# Shaping a minibinder for a Bacteroidota general stress protein

The starting design is a helical minibinder of 71 residues, and how it sits on its target is uncertain: the prediction offers no reliable placement. The target is an FMN-binding split barrel domain-containing general stress protein from Bacteroidota.

Target sequence: MKKASLKTIAEKMKDLDFCMMTTTDGKQVVHSRPMSNNGKVEYDGDSWFFTFEDSNKVRQIEKDDKVSLVYQTDDMLFIECYGSASITTDKKILEDKWVDGLEQWFPEGIETPGICLIKVTSKRVTFWHKEEEGEYVSS

Starting binder sequence: SVVEAFEEKMKGMNLKEMVMLAAEVMAEEHKKDPERAREIIDEMSDVLEKKTGYEKEDYREATFNQFFFLQ

Structure prediction before any mutation:
Amino acid sequence: MKKASLKTIAEKMKDLDFCMMTTTDGKQVVHSRPMSNNGKVEYDGDSWFFTFEDSNKVRQIEKDDKVSLVYQTDDMLFIECYGSASITTDKKILEDKWVDGLEQWFPEGIETPGICLIKVTSKRVTFWHKEEEGEYVSS
Amino acid sequence: SVVEAFEEKMKGMNLKEMVMLAAEVMAEEHKKDPERAREIIDEMSDVLEKKTGYEKEDYREATFNQFFFLQ
Repeated sequence: MKKASLKTIAEKMKDLDFCMMTTTDGKQVVHSRPMSNNGKVEYDGDSWFFTFEDSNKVRQIEKDDKVSLVYQTDDMLFIECYGSASITTDKKILEDKWVDGLEQWFPEGIETPGICLIKVTSKRVTFWHKEEEGEYVSS
Repeated sequence: SVVEAFEEKMKGMNLKEMVMLAAEVMAEEHKKDPERAREIIDEMSDVLEKKTGYEKEDYREATFNQFFFLQ
């Protein structure tokens, strides 16, 4: 597997807006679900998702923080991000990641009861793009 | 109904296409009546859960996130 820089990964990630997130439930069962993200955000090694504290995925992450994100495009690009997830309700972080327009649906904004962010910090990101392949490993 | 039209139109779509369609429906209904749009999203998420087995709440969240990407 060829070594890839974070910059190379960010370019591959640039227009991705949809992935499958896999979590475990105490290592007995793995669970997957679709997750949408803002694909226009430049990838820096972290992936961020708004969610609610009272969700199965958050309960699963709190038991075991290992997660996988899988991206696929119709251009034969496949990306696997393996990393660890954390949950935050830090107001400054919520404000920083907030997307304009959310207030129309949630007039309370980041004060919406139960709102939080999942932060997935990559440990390893692997891509396959046609005949090209590469792997980024964080230090 | 809007939800019945959604259910019919999503036939043959893959997972991403179904979420994208839900976000488009949300955007259109939000223009008319934001409160009703939230109810429609919840109902569409029920349909998606029933069809796919993935949790309703995950669909509602994915639809919201995708809607804001479209803005």

All structures and outcomes here are computed rather than measured, so real binding may differ. Each step makes one substitution in the incumbent, the best design so far, and is judged against it.

## Step 1: Gln66 to Arg

Gln66 to Arg puts a positive charge on the binder's fourth helix, where the glutamine has no contacts that can be trusted. With arginine in place, predicted binding falls. The variant's placement is also uncertain, so the structure offers no explanation, and glutamine stays.

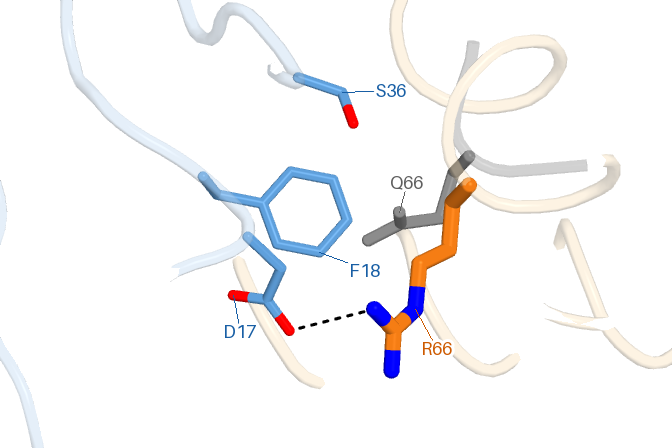
Gln66 to Arg, with the old side chain in gray, the new one in orange, and target Asp17, Phe18 and Ser36 in blue. Throughout, dashed lines are the polar contacts of just the one model drawn; a bond that most other predictions lack is treated as absent in the text.

## Step 2: Ala62 to Phe

On the same helix, Ala62 to Phe swaps a methyl group with unknown partners for a bulky aromatic side chain. The binding outlook is likely negative. The ring may be hard to accommodate, but without a dependable pose that remains a guess. Alanine is retained.

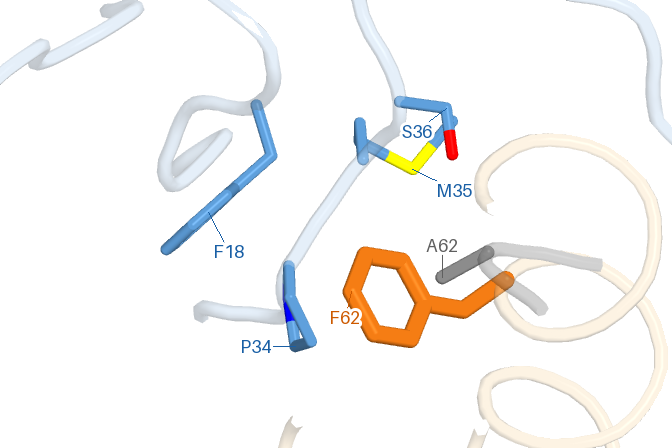
Ala62 to Phe, shown with target Phe18, Pro34, Met35 and Ser36.

## Step 3: Glu55 to His

Glu55 to His removes a negative charge from a binder loop whose contacts are likewise unresolved. The predicted direction for binding is downward. Neither version settles convincingly on the target, leaving the cause open, and the starting design remains the incumbent.

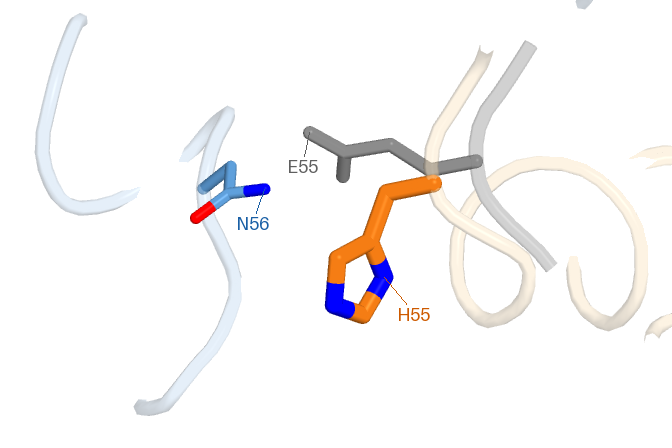
Glu55 to His, shown with target Asn56.

## Step 4: Phe68 to Leu

Phe68 to Leu replaces a fourth-helix ring, which has no assignable partners, with a smaller, branched hydrophobic group. According to the prediction, this variant binds better than the incumbent.

The binder now takes a well-defined position, with Leu68 against target Phe50 and Leu102. Leucine's shape probably suits this nonpolar patch better than a broad, flat ring does. The substitution is carried forward.

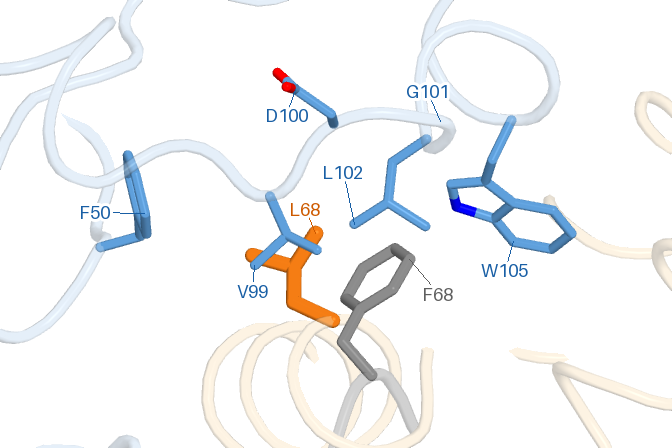
Phe68 to Leu among target residues including Phe50, Val99, Leu102 and Trp105.

## Step 5: Leu15 to Val

Leu15 to Val shortens a side chain on the binder's second helix that rests against target Phe18. With valine in place, predicted binding stays about level.

Val15 touches target Pro34 instead. Binder Glu55 and Phe69 gain contact with target Asn56 and Val99, respectively, while binder Phe67 leaves target Leu102. These changes may roughly cancel, and the incumbent keeps leucine.

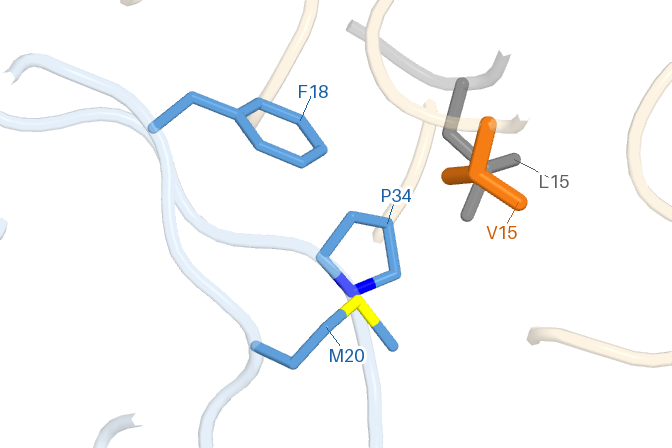
Leu15 to Val, shown with target Phe18, Met20 and Pro34.

## Step 6: Leu68 to Met

Leu68 to Met exchanges the branched side chain lying against target Phe50 and Leu102 for a longer, more flexible one. The predicted outlook for binding is strongly negative.

The binder can no longer be placed reliably. Since phenylalanine and methionine both trail leucine, this position appears to need a particular shape as well as hydrophobicity. Leu68 stays.

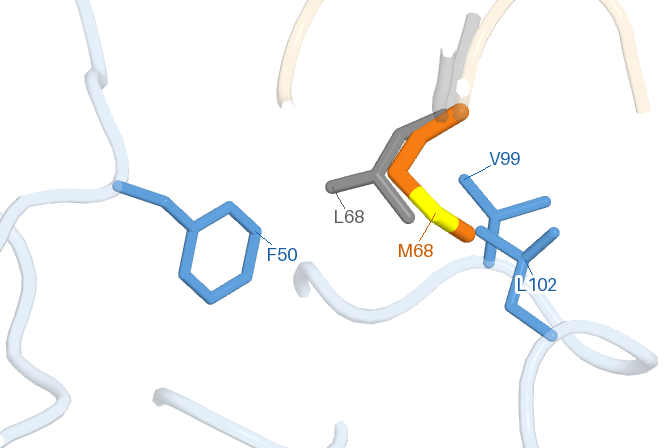
Leu68 to Met, with the variant laid onto the earlier design's pose beside target Phe50, Val99 and Leu102.

## Step 7: Met26 to Phe

Met26 to Phe introduces a ring where the binder's second helix meets target Trp105 and Phe106. Computed binding shows no clear movement either way.

Phe26 keeps only the Phe106 contact. Binder Phe67 loses target Leu102 and Trp105, while binder Glu55 picks up target Asn56. The ring seems to rearrange the packing without improving it, so methionine remains.

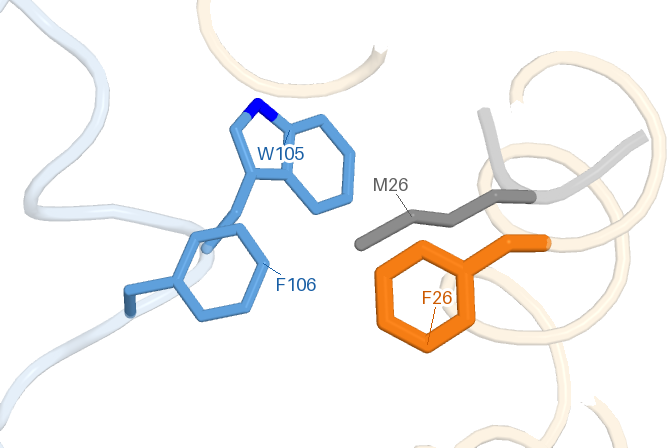
Met26 to Phe, shown with target Trp105 and Phe106.

## Step 8: Phe69 to Lys

Phe69 to Lys puts a flexible, positive side chain on the fourth helix, replacing a ring that leans on target loop residues Asn37 and Asn38. The prediction has this variant binding far better than the incumbent.

Lys69 lies against target Asp17, forms a salt bridge with it and hydrogen bonds to the backbone of target Asn37. An amine plausibly suits this polar, acidic spot much better than a hydrocarbon ring.

The pose also shifts, which may contribute. Binder Leu15 reaches target Met20, binder Glu55 meets target Asn56, and binder His30 trades packing against target Trp105 for a hydrogen bond to Gln104. Binder Lys16 gives up its own salt bridge to target Asp17, and binder Glu61 leaves target Phe52. Lys69 joins Leu68 in the incumbent.

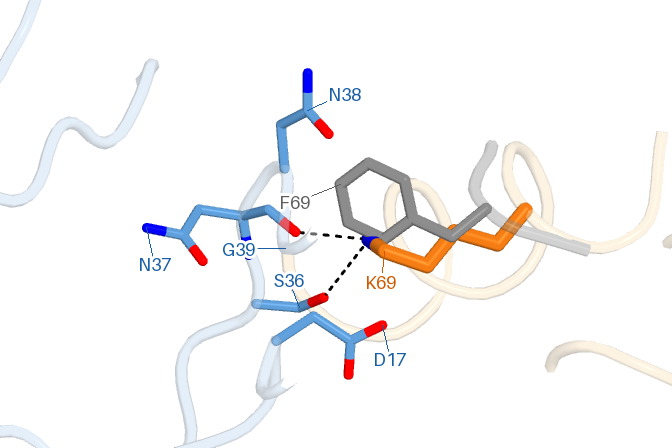
Phe69 to Lys, with the old binder laid onto the new pose beside target Asp17, Ser36, Asn37, Asn38 and Gly39.

## Step 9: Phe67 to Asp

Phe67 to Asp turns a fourth-helix ring touching target Gln104 into a short acid. With aspartate in place, predicted binding falls sharply.

No trustworthy pose remains. Losing the ring may undermine packing at the interface or within the binder, and a charge is costly to shield from water. Phenylalanine is kept.

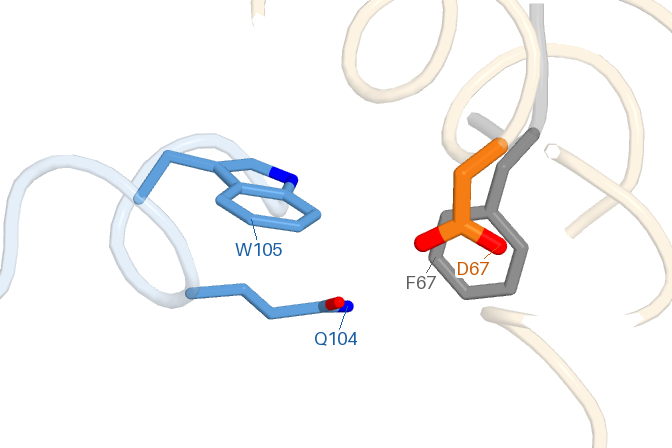
Phe67 to Asp, shown with target Gln104 and Trp105.

## Step 10: Gln66 to Phe

Gln66 to Phe removes an amide that, in the incumbent, hydrogen bonds to target Asp17 and Ser36 and sits against the serine. The outlook for binding is likely negative.

Phe66 contacts target Asp17 and Phe18 but cannot make those hydrogen bonds. Binder Lys16 regains its salt bridge to target Asp17, and binder Ala62 adds a backbone hydrogen bond to target Ser36, apparently without making up the loss. Gln66 stays.

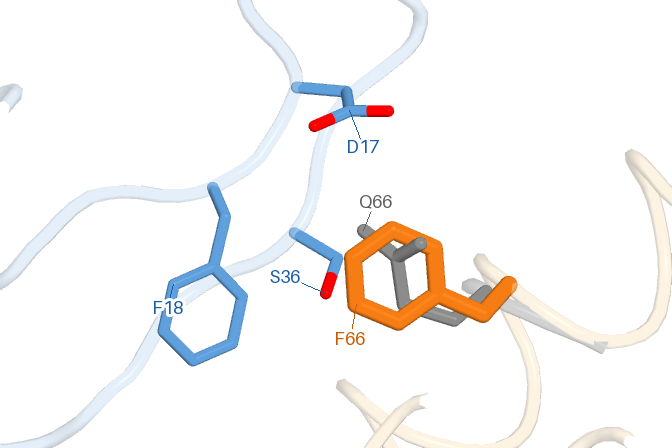
Gln66 to Phe, shown with target Asp17, Phe18 and Ser36.

## Step 11: Gln66 to Arg

Gln66 to Arg returns, now alongside Leu68 and Lys69, replacing the glutamine bonded to target Asp17 and Ser36. The predicted direction for binding is steeply downward.

Arg66 makes a salt bridge with target Asp17 but loses Ser36. A compact amide that links both residues seems to be worth more than an added charge pair. The incumbent is unchanged.

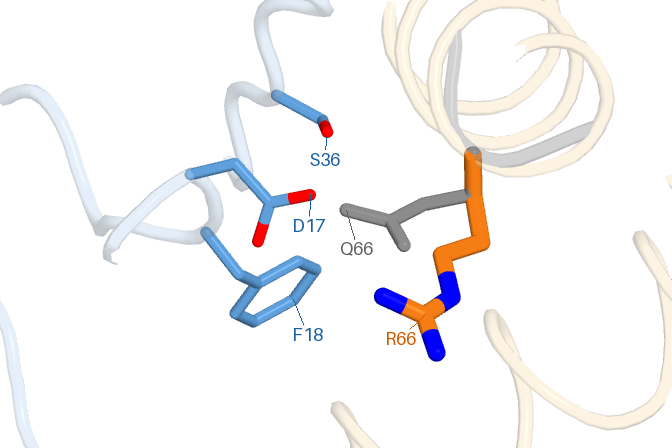
Gln66 to Arg, shown with target Asp17, Phe18 and Ser36.

## Step 12: Tyr54 to Leu

Tyr54 to Leu alters a binder loop residue that spreads across target strand residues Met20, Ser32, Arg33 and Pro34. According to the prediction, the variant binds worse than the incumbent.

Leu54 only grazes target Ser32 and Pro34. It probably lacks the reach and flat face needed to cover this surface, and tyrosine is retained.

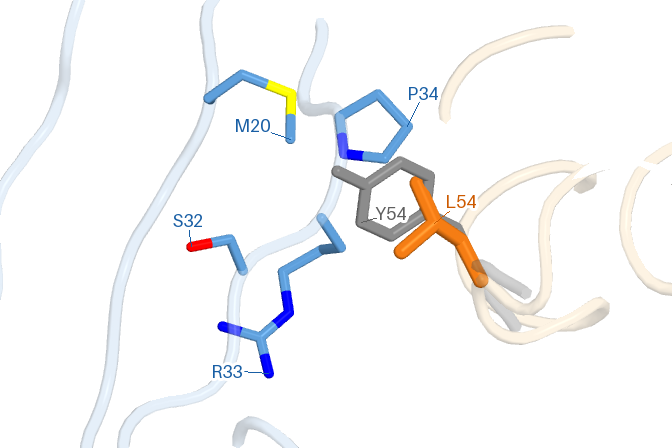
Tyr54 to Leu, shown with target Met20, Ser32, Arg33 and Pro34.

## Step 13: Lys16 to Leu

Lys16 to Leu takes the charge off a second-helix position that rests on target Phe18. With leucine there, modelled binding weakens.

Leu16 still touches that ring, while binder Glu57 loses contact with target Ser55. Lysine's length or charge may help, though the local contacts do not explain the decline. Lys16 stays.

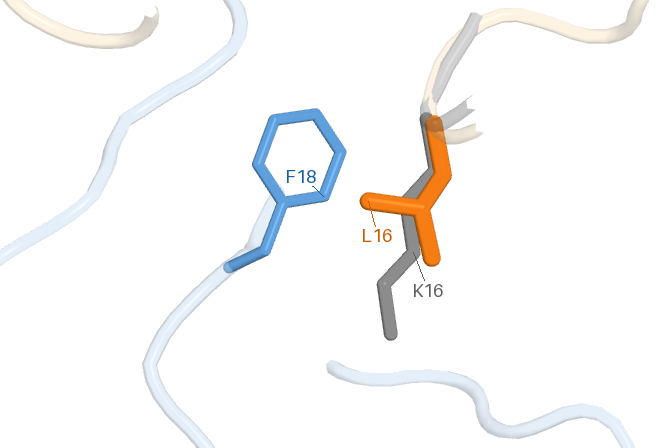
Lys16 to Leu, shown with target Phe18.

## Step 14: Arg38 to Val

Arg38 to Val shortens a side chain that extends from the binder's third helix to target Trp105. The binding outlook is likely neutral.

Val38 has no consistent partner on the target, which suggests the arginine's contact contributes little. The substitution is not adopted.

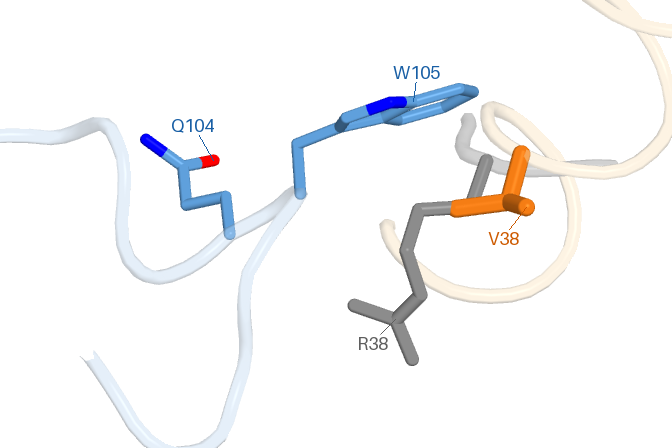
Arg38 to Val, shown with target Gln104 and Trp105.

## Step 15: Phe64 to Met

Phe64 to Met replaces a fourth-helix ring nestled against target helix residues Leu102, Gln104 and Trp105. Predicted binding moves neither clearly up nor down.

Met64 retains only Trp105, and binder Glu57 parts from target Ser55. Hydrophobic contact with the tryptophan may be enough here. The incumbent keeps phenylalanine.

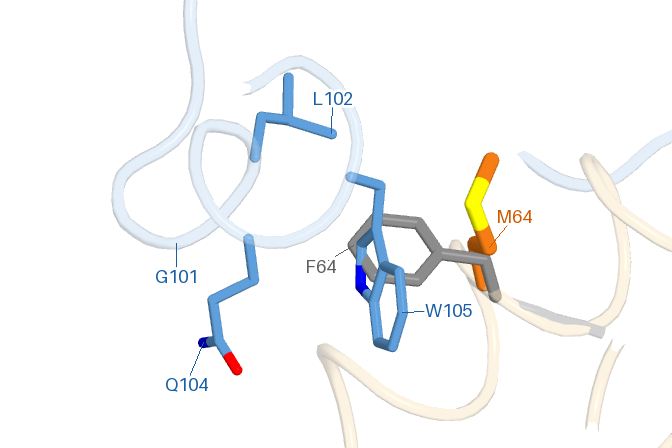
Phe64 to Met, shown with target Gly101, Leu102, Gln104 and Trp105.

## Step 16: Leu15 to Val

Leu15 to Val comes up again, this time with the leucine touching target Phe18, Met20 and Pro34. The variant is predicted to bind better than the incumbent.

Val15 keeps only Pro34, but other contacts form. Binder Lys16 hydrogen bonds to the backbone of target Gln72, the binder's own Met20 meets target Phe18, and binder Ala62 reaches target Pro34. Meanwhile, binder Ile41 and Glu57 leave target Trp105 and Ser55, respectively, and binder Asn65 loses a hydrogen bond to the backbone of target Ser36.

The smaller side chain may let its neighbours settle more favorably. Because the same substitution is neutral in step 5, the benefit probably depends on the pose that comes with Lys69. Val15 is carried forward.

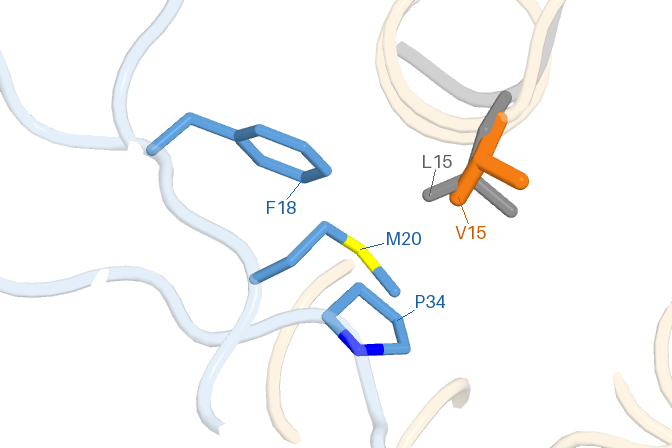
Leu15 to Val beside target Phe18, Met20 and Pro34.

## Step 17: Ile41 to Leu

Ile41 to Leu moves the branch point of a third-helix side chain that now lacks any persistent contact with the target. With leucine in place, expected binding holds roughly level.

Leu41 reaches target Trp105, but as at binder position 38, touching that ring from this helix seems to matter little. Isoleucine stays.

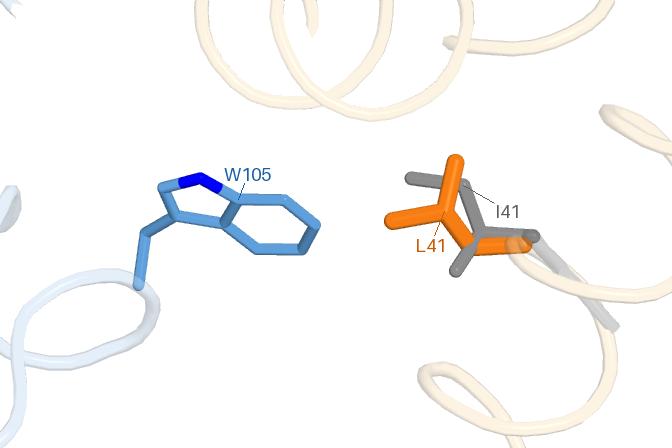
Ile41 to Leu, shown with target Trp105.

## Step 18: Gln66 to Val

Gln66 to Val puts a small nonpolar group where glutamine hydrogen bonds to target Asp17 and Ser36 and lies against Phe18 and Ser36. The computed outlook for binding is negative.

Val66 merely brushes the serine. Binder Asn65 recovers its hydrogen bond to the backbone of target Ser36, and both it and binder Lys69 touch target Asn38, while binder Tyr54 loses target Arg33. As with phenylalanine and arginine, the missing amide is the likely cost, and glutamine remains.

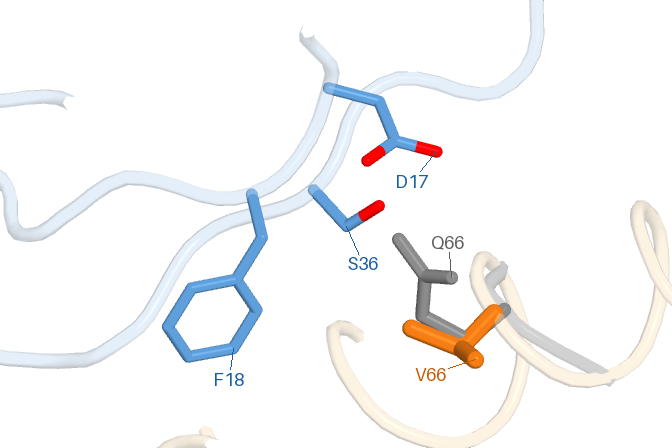
Gln66 to Val, shown with target Asp17, Phe18 and Ser36.

## Step 19: Asp58 to Thr

Asp58 to Thr neutralizes a fourth-helix acid that sits against target Arg33 and forms salt bridges with it and target Lys57. Predicted binding heads sharply downward.

The binder's placement becomes uncertain. Threonine cannot balance those positive charges, so the aspartate probably serves as an electrostatic anchor. It is retained.

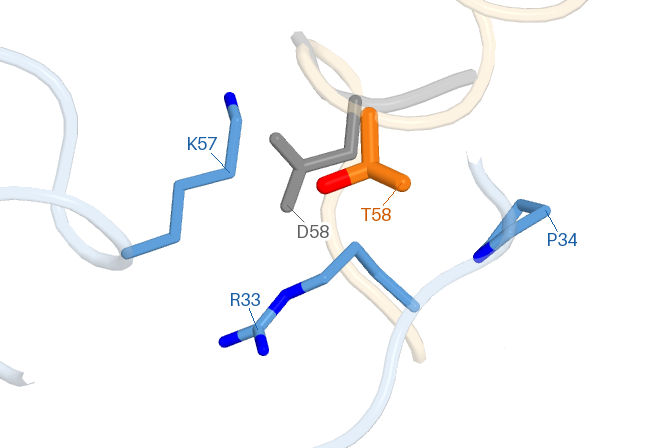
Asp58 to Thr, with the variant laid onto the earlier design's pose beside target Arg33, Pro34 and Lys57.

## The final design: Leu15 to Val, Phe68 to Leu and Phe69 to Lys

The best design of the series is the incumbent from step 16, carrying Val15, Leu68 and Lys69. It has a confidently modelled interface and is predicted to bind far better than the start.

Final binder sequence: SVVEAFEEKMKGMNVKEMVMLAAEVMAEEHKKDPERAREIIDEMSDVLEKKTGYEKEDYREATFNQFLKLQ

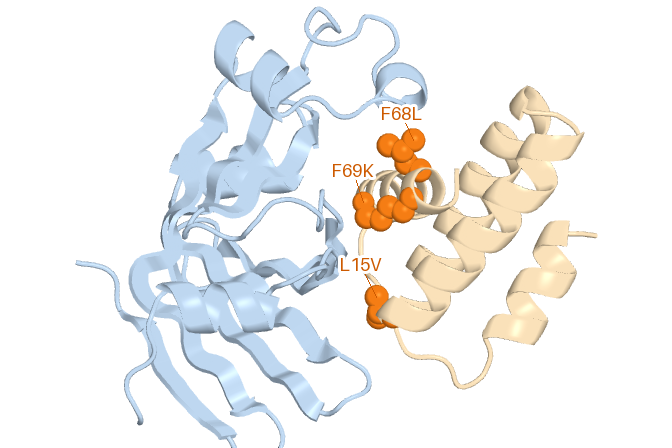
The whole final complex, with the target in pale blue, the binder in pale orange, and the substituted side chains Val15, Leu68 and Lys69 as orange spheres.

## What this target wants from a binder

The predictions favor an interface carried mainly by the binder's fourth helix, with polar groups matched to their partners. Position 58 wants an acid facing target Arg33 and Lys57, and position 66 wants glutamine linking target Asp17 and Ser36. Position 69 favors lysine beside target Asp17 and the Asn37 backbone, although the final model shows its packing and hydrogen bond without the earlier salt bridge.

For packing, the predictions favor leucine at binder position 68 against target Leu102, phenylalanine over an acid at 67, and tyrosine's broad ring at 54 across the target's strand surface. On the second helix, they prefer lysine at 16 and, once Lys69 is present, a compact valine at 15 against target Pro34. Binder positions 26, 38, 41 and 64 tolerate the substitutions tried, without clear gain.

The predictions argue against removing the charge at binder position 58, replacing the amide at 66, or treating hydrophobic residues as interchangeable at 68. Phenylalanine at 62 and histidine at 55 are also disfavored, though only tested in a design with an uncertain pose. Neither a new salt bridge nor a larger ring ensures better predicted binding: the side chain's shape and chemistry both need to suit the patch it faces.